# Mutating a minibinder against a Vibrio cholerae repeat protein

The target is a tetratricopeptide repeat protein from Vibrio cholerae, possibly just one domain of it.

Target sequence: LRGLSVSLSNLGEIEHNLVIYMLPKPPTLKASDFQQLHTSLGDSPHVLRDLSVSFNKLGDIEQQLGDLHAAKAAYAQSLAIFQQLHSTLGDSPPVLRDLIISLRDVANIERLLGRDTAATQTETELSLIQCLLAKVSDSTEA

The starting design is a 65-residue minibinder with three helices.

Starting sequence: MLSSEQIAELILFFDRKTNKVEREFEKRGGKDRKGYLRELKEAADEFRYQLKNAGLFSDYSKFLQ

The site is largely helical, with nonpolar target residues such as Phe55, Leu58, Ile61 and Leu65 beside charged Lys57 and Glu62. All structures and binding changes here are computed, and none is confirmed by measurement. Each variant is made from the working design, the best so far, and compared with it.

## Arg48→Lys

Q: What is Arg48→Lys, in binder helix 2, likely to do to binding?

A: Likely enhance it. Like arginine, lysine packs against target Leu58 and forms a salt bridge with target Glu62. The pose shifts, but these unchanged partners don't explain the gain. This becomes the working design.

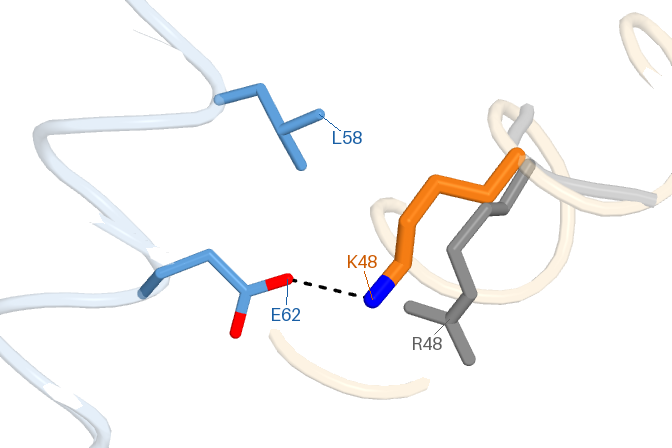
Arg48→Lys beside target Leu58 and Glu62, with the old side chain gray, the new one orange and target residues blue. The close-ups each come from a single predicted structure, whose polar contacts are dashed; the discussion ignores those that don't recur across predictions.

## Glu22→Lys and Ala44→Thr

Q: Would Glu22→Lys in helix 1, with Ala44→Thr in helix 2, hurt binding?

A: No, likely no real effect. The larger threonine packs against target Leu58 and Ile61, which alanine only grazes. Meanwhile, binder position 22 loses its faint contact with target Lys57, and binder Thr18 stops packing there. These changes may offset each other. Neither mutation is kept.

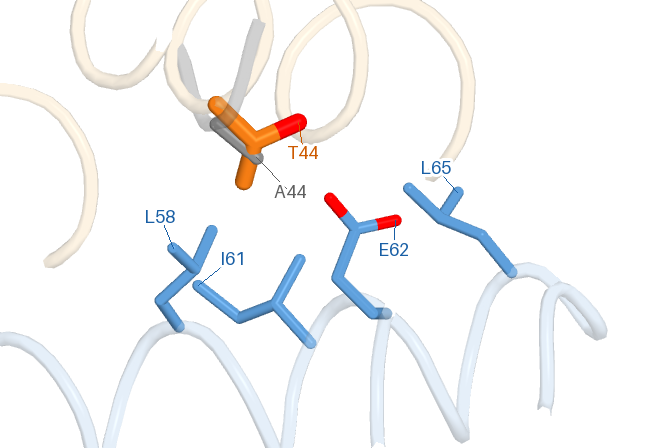
Ala44→Thr with target Leu58, Ile61, Glu62 and Leu65.

## Tyr36→Thr and Leu40→Asp

Q: Is a variant with Tyr36→Thr and Leu40→Asp, both in helix 2, likely to gain or lose affinity?

A: Likely to lose a great deal, and no reliable pose emerges. Binder Tyr36 packs against and hydrogen-bonds to target Gln64, while binder Leu40 rests on target Ile61. Threonine may be too short, and aspartate puts charge against a nonpolar surface. Either could be responsible.

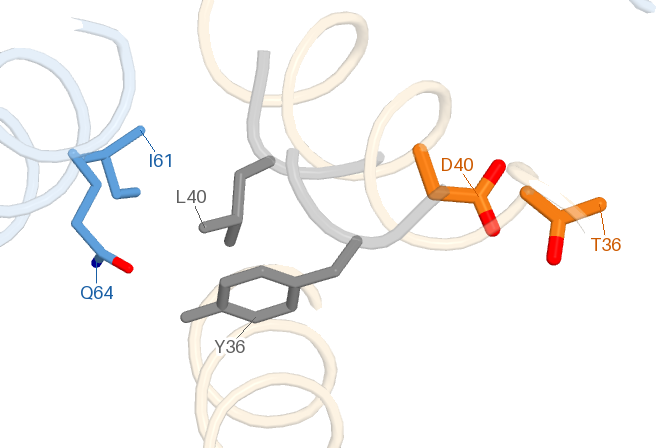
Leu40→Asp and Tyr36→Thr laid onto the earlier pose, with target Ile61 and Gln64.

## Phe57→Tyr

Q: Does Phe57→Tyr, in the loop after helix 2, outperform the working design?

A: No, they are predicted to perform alike. In the working design, binder Phe57 has no steady contact. Tyrosine packs against target Phe55 and Ala73, but binder Thr18 stops packing on target Lys57. The working design stands.

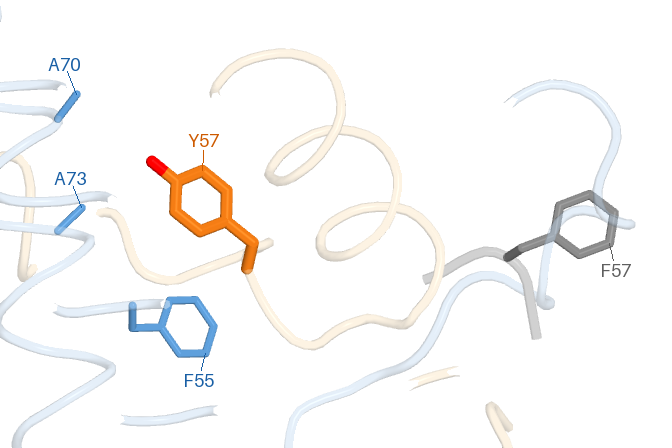
Phe57→Tyr with target Phe55, Ala70 and Ala73.

## Asp15→Glu

Q: Say we put Asp15→Glu into helix 1. Gain, loss or no real change?

A: No real change is expected. The longer acid loses aspartate's salt bridge to target Lys57, and binder Thr18 and Asn19 lose their hydrogen bonds to it. Binder Glu22 forms a salt bridge instead, suggesting that this lysine accepts alternative partners. Asp15 stays.

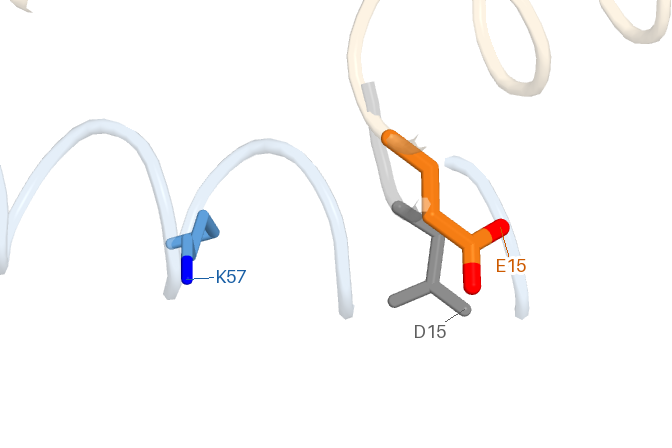
Asp15→Glu with target Lys57.

## Phe25→Tyr and Lys62→Glu

Q: Would Phe25→Tyr in helix 1, with Lys62→Glu in helix 3, be preferred for engaging the target?

A: No; neither design is predicted to bind better. Both positions lack steady target contact before and after, which may be why even a charge reversal is tolerated. The pair is dropped.

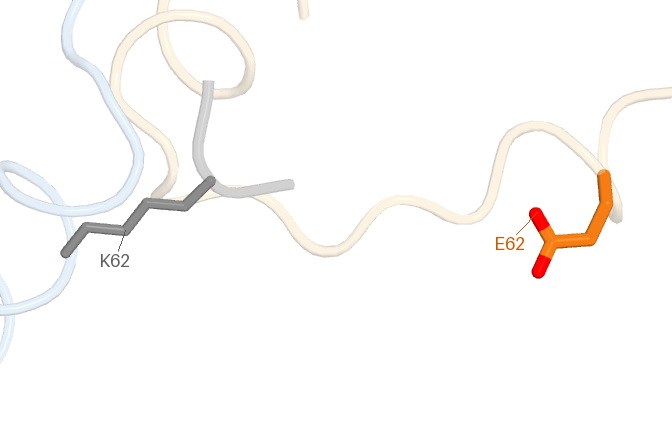
Lys62→Glu, with no target residue close enough to draw.

## Phe14→Lys

Q: What is Phe14→Lys, in helix 1, likely to do to binding?

A: Likely diminish it sharply. The ring packs against target Ser54, Lys57, Leu58 and Ile61, whereas lysine offers only a hydrogen bond to Ser54. Binder Thr18 and Asn19 also lose their hold on target Lys57. A flexible, charged chain seems a poor substitute for a broad nonpolar ring.

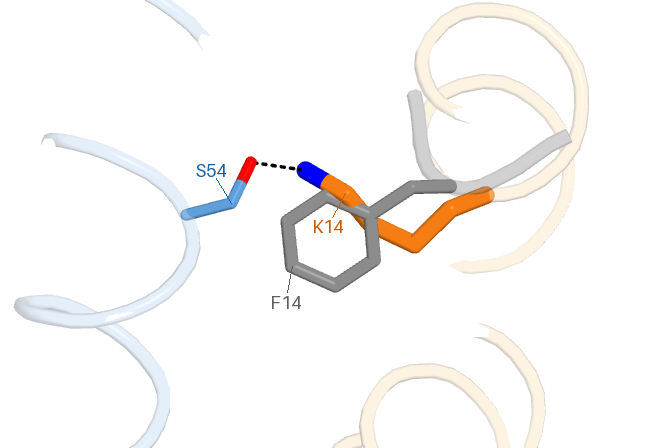
Phe14→Lys with target Ser54.

## Ser4→Lys and Phe14→Met

Q: Would Ser4→Lys with Phe14→Met, both in helix 1, hurt binding?

A: Yes, they are predicted to hurt badly. Binder Lys4 hydrogen-bonds to target Ser44, which the original serine merely brushes. Methionine keeps the packing on target Lys57 and Leu58 but loses Ser54 and Ile61. Binder Ile7 and Thr18 lose contacts too. The missing ring is a plausible cause, though this pair doesn't isolate it.

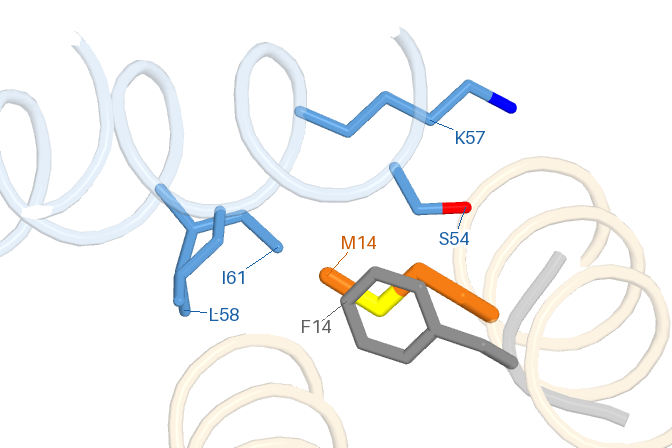
Phe14→Met with target Ser54, Lys57, Leu58 and Ile61.

## Phe13→Trp and Phe57→Tyr

Q: Is Phe13→Trp in helix 1, combined with Phe57→Tyr in the loop, likely to gain or lose affinity?

A: Likely to gain. Binder Tyr57 packs against target Phe55, Leu58 and Gln77, where phenylalanine has no steady contact. Binder Glu22 replaces Asp15 in the salt bridge to target Lys57. Neither ring at binder position 13 steadily touches the target, yet tyrosine alone brought no predicted gain, so tryptophan may act indirectly, perhaps by adjusting the fold. Both mutations enter the working design.

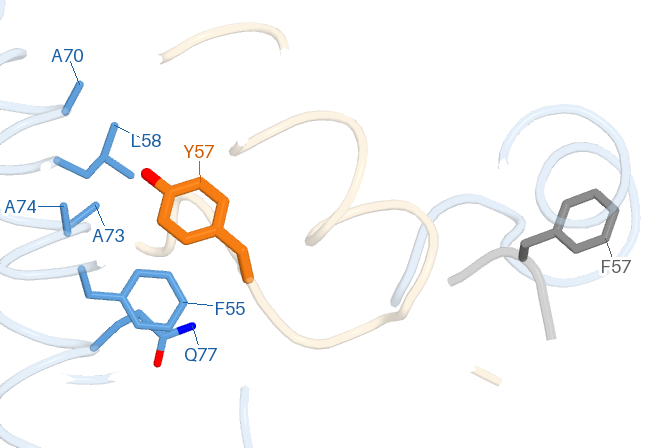
Phe57→Tyr with target Phe55, Leu58, Ala73 and Gln77.

## Ala54→Gly

Q: Does Ala54→Gly, in helix 2, outperform the new working design?

A: No, it is predicted to fall far short, with no dependable pose. Binder Ala54 has no steady target contact, so lost contacts don't explain this. Glycine's flexibility may weaken the helix just before the loop that meets the target.

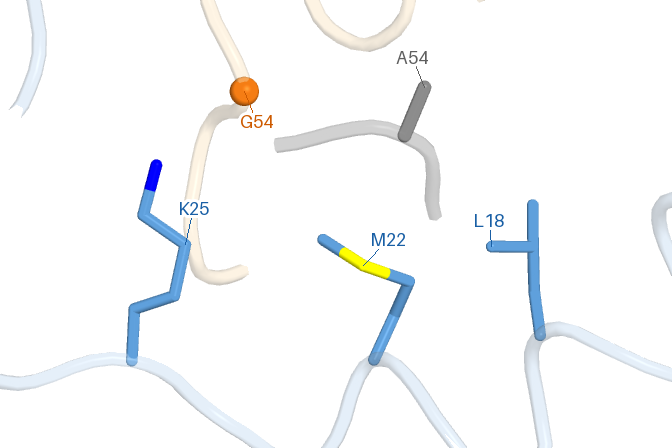
Ala54→Gly laid onto the earlier pose, with target Leu18, Met22 and Lys25.

## Glu46→Ile and Tyr60→Glu

Q: Say we make Glu46→Ile in helix 2 and Tyr60→Glu in helix 3. Gain, loss or no real change?

A: A large predicted loss, without a trustworthy pose. Binder Glu46 has no steady target contact. Binder Tyr60 packs against target Thr28 and Leu29 and hydrogen-bonds to the Leu29 backbone. Glutamate is unlikely to do both jobs, but the pair can't tell us which mutation matters.

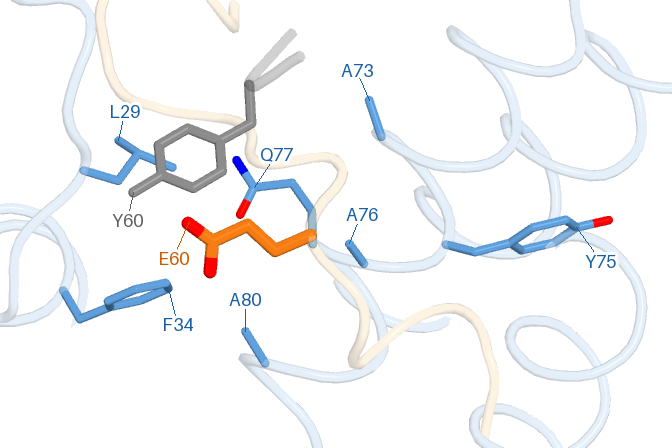
Tyr60→Glu laid onto the earlier pose, with target Leu29, Phe34, Ala73 and Gln77.

## Glu46→Ile

Q: Would Glu46→Ile on its own be preferred for engaging the target?

A: No, the working design is predicted to bind far better. The variant adopts a different pose, although neither side chain steadily touches the target, so the contacts offer no explanation. Since this mutation suffices for a large loss, the previous variant proves nothing about binder Tyr60.

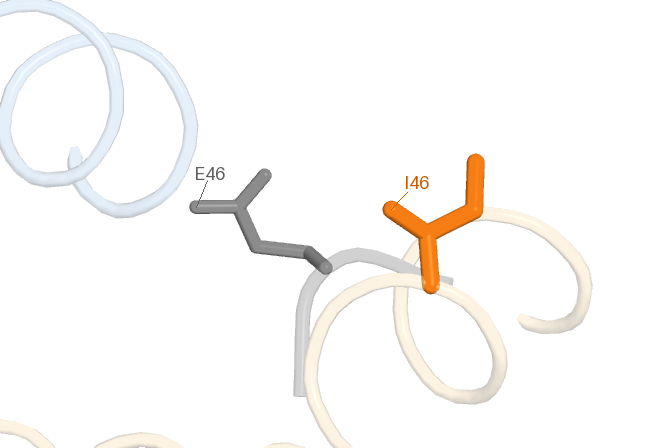
Glu46→Ile, with no target residue close enough to draw.

## Leu64→Asn

Q: What is Leu64→Asn, in helix 3, likely to do to binding?

A: Likely nothing. Leucine has no steady target contact, and asparagine just grazes target Ala76. Binder Ser58 gains a backbone hydrogen bond with target Gln77, to no evident benefit. Leu64 stays.

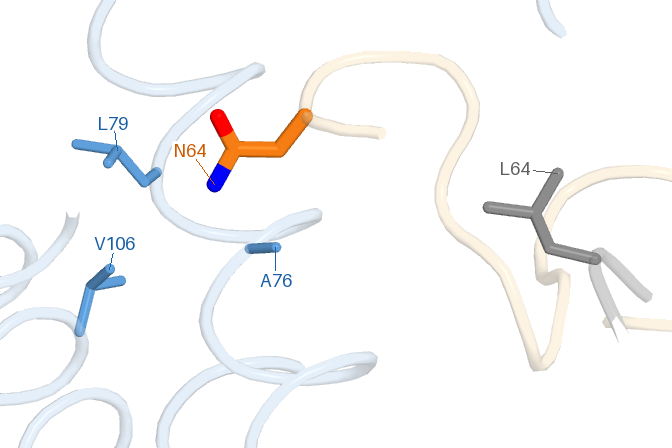
Leu64→Asn with target Ala76, Leu79 and Val106.

## Ser61→Thr

Q: Would Ser61→Thr, in helix 3, hurt how the binder sticks?

A: No, likely no real effect. Serine skims target His69, and threonine skims His69 and Ala73. An extra methyl at the rim apparently adds little, and it is not kept.

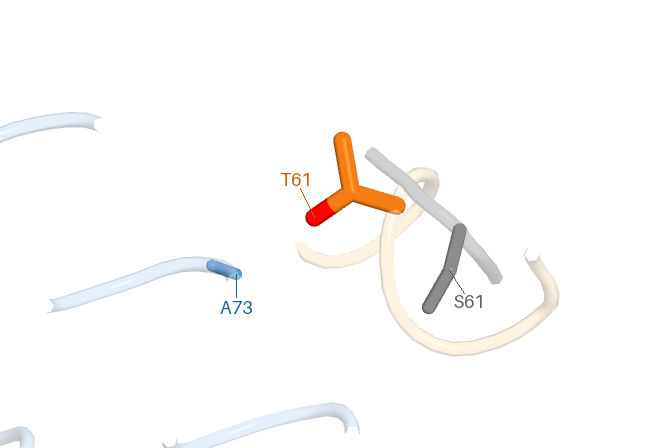
Ser61→Thr with target Ala73.

## Leu56→Arg

Q: Is Leu56→Arg, in the loop after helix 2, likely to gain or lose affinity?

A: Likely to lose heavily, and no convincing pose is found. Binder Leu56 packs against target Leu37. A long, charged side chain probably suits that nonpolar contact poorly.

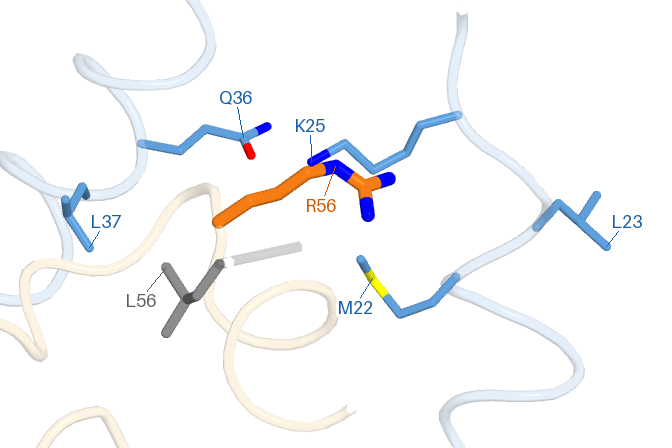
Leu56→Arg laid onto the earlier pose, with target Met22, Lys25, Gln36 and Leu37.

## Leu37→Val

Q: Does Leu37→Val, in binder helix 2, outperform the working design?

A: No, it is predicted to underperform by a wide margin. Leucine packs against target Gln64 and Leu65, while valine makes no steady contact and the binder sits differently. Valine is also nonpolar, so its shorter reach or weaker preference for helices may be the trouble.

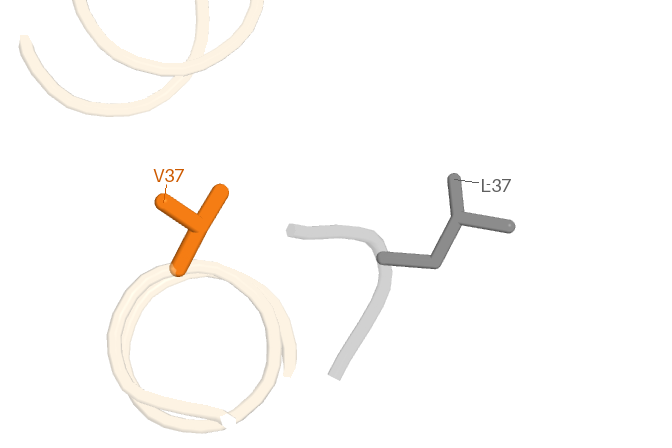
Leu37→Val, with no target residue close enough to draw.

## Glu9→Lys

Q: Say we put Glu9→Lys into helix 1. Gain, loss or no real change?

A: No real change is predicted. Glutamate has no steady target contact, and lysine only brushes target Val19, so the charge here seems to matter little. Glu9 stays.

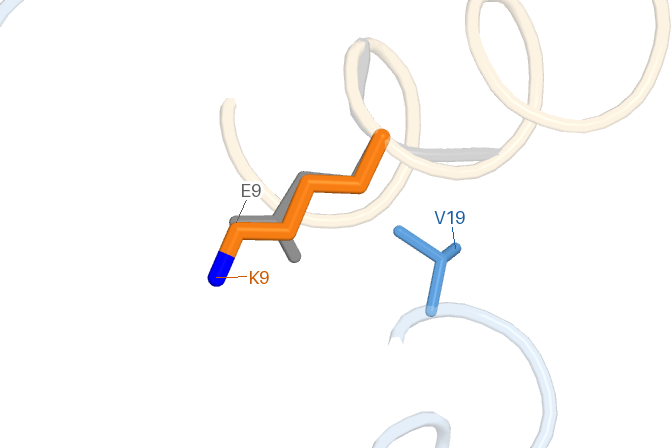
Glu9→Lys with target Val19.

## Leu56→Lys

Q: Would Leu56→Lys, in the loop, be preferred for engaging the target?

A: No, the working design is expected to bind much better, and the variant has no reliable pose. As with arginine, a positive charge replaces the leucine that meets target Leu37. Together, the two variants suggest this spot needs a nonpolar side chain.

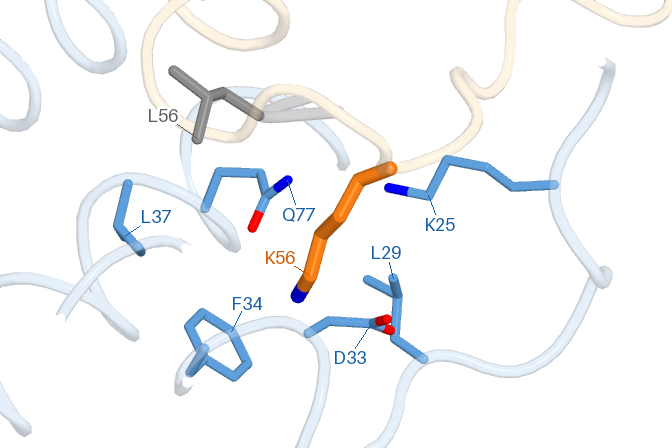
Leu56→Lys laid onto the earlier pose, with target Lys25, Leu29, Phe34 and Leu37.

## Gln6→Glu and Gln50→Asp

Q: What are Gln6→Glu in helix 1 and Gln50→Asp in helix 2 likely to do to binding?

A: Likely nothing. Neither position steadily contacts the target, as amide or as acid. Binder Phe14 slips off target Ser54 without apparent cost. The pair is not kept.

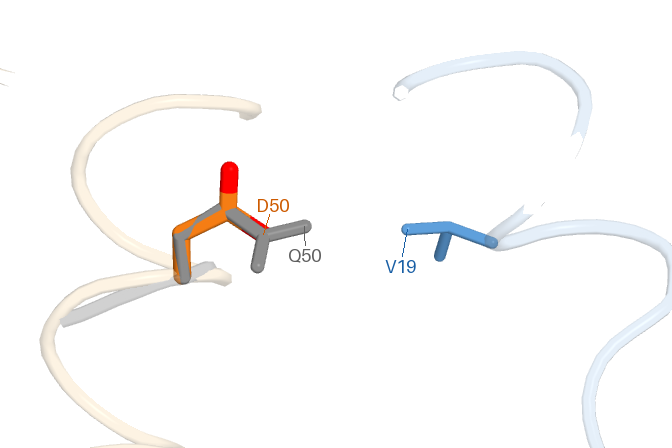
Gln50→Asp with target Val19.

## What this target wants from a binder

The best design carries Phe13→Trp, Arg48→Lys and Phe57→Tyr. It is predicted to bind far better than the start, with a confidently modelled interface.

Final sequence: MLSSEQIAELILWFDRKTNKVEREFEKRGGKDRKGYLRELKEAADEFKYQLKNAGLYSDYSKFLQ

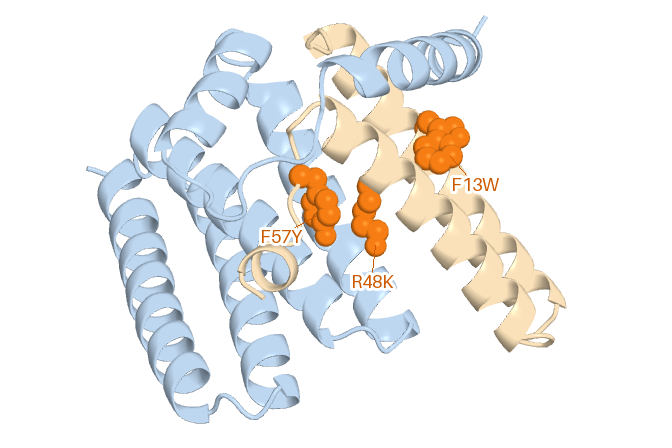
The final complex, with the target pale blue, the binder pale orange and side chains that differ from the start as orange spheres.

The predictions favor well-fitted nonpolar side chains: a ring at binder position 14 against target Leu58 and Ile61, leucine at 37 reaching target Gln64 and Leu65, and leucine at 56 against target Leu37. Binder Tyr36, Leu40 and Tyr60 also make interface contacts, though none is tested alone. Binder Tyr57, against target Phe55, is favored only in company with Trp13.

Among polar contacts, they favor lysine over arginine at binder position 48, opposite target Glu62. Target Lys57 is met by binder Thr18, Asn19 and Glu22, though its partners appear exchangeable.

They disfavor positive charge at binder positions 14 and 56 and valine at 37. They also disfavor isoleucine at 46 and glycine at 54, so a position without steady target contact is not automatically free to change.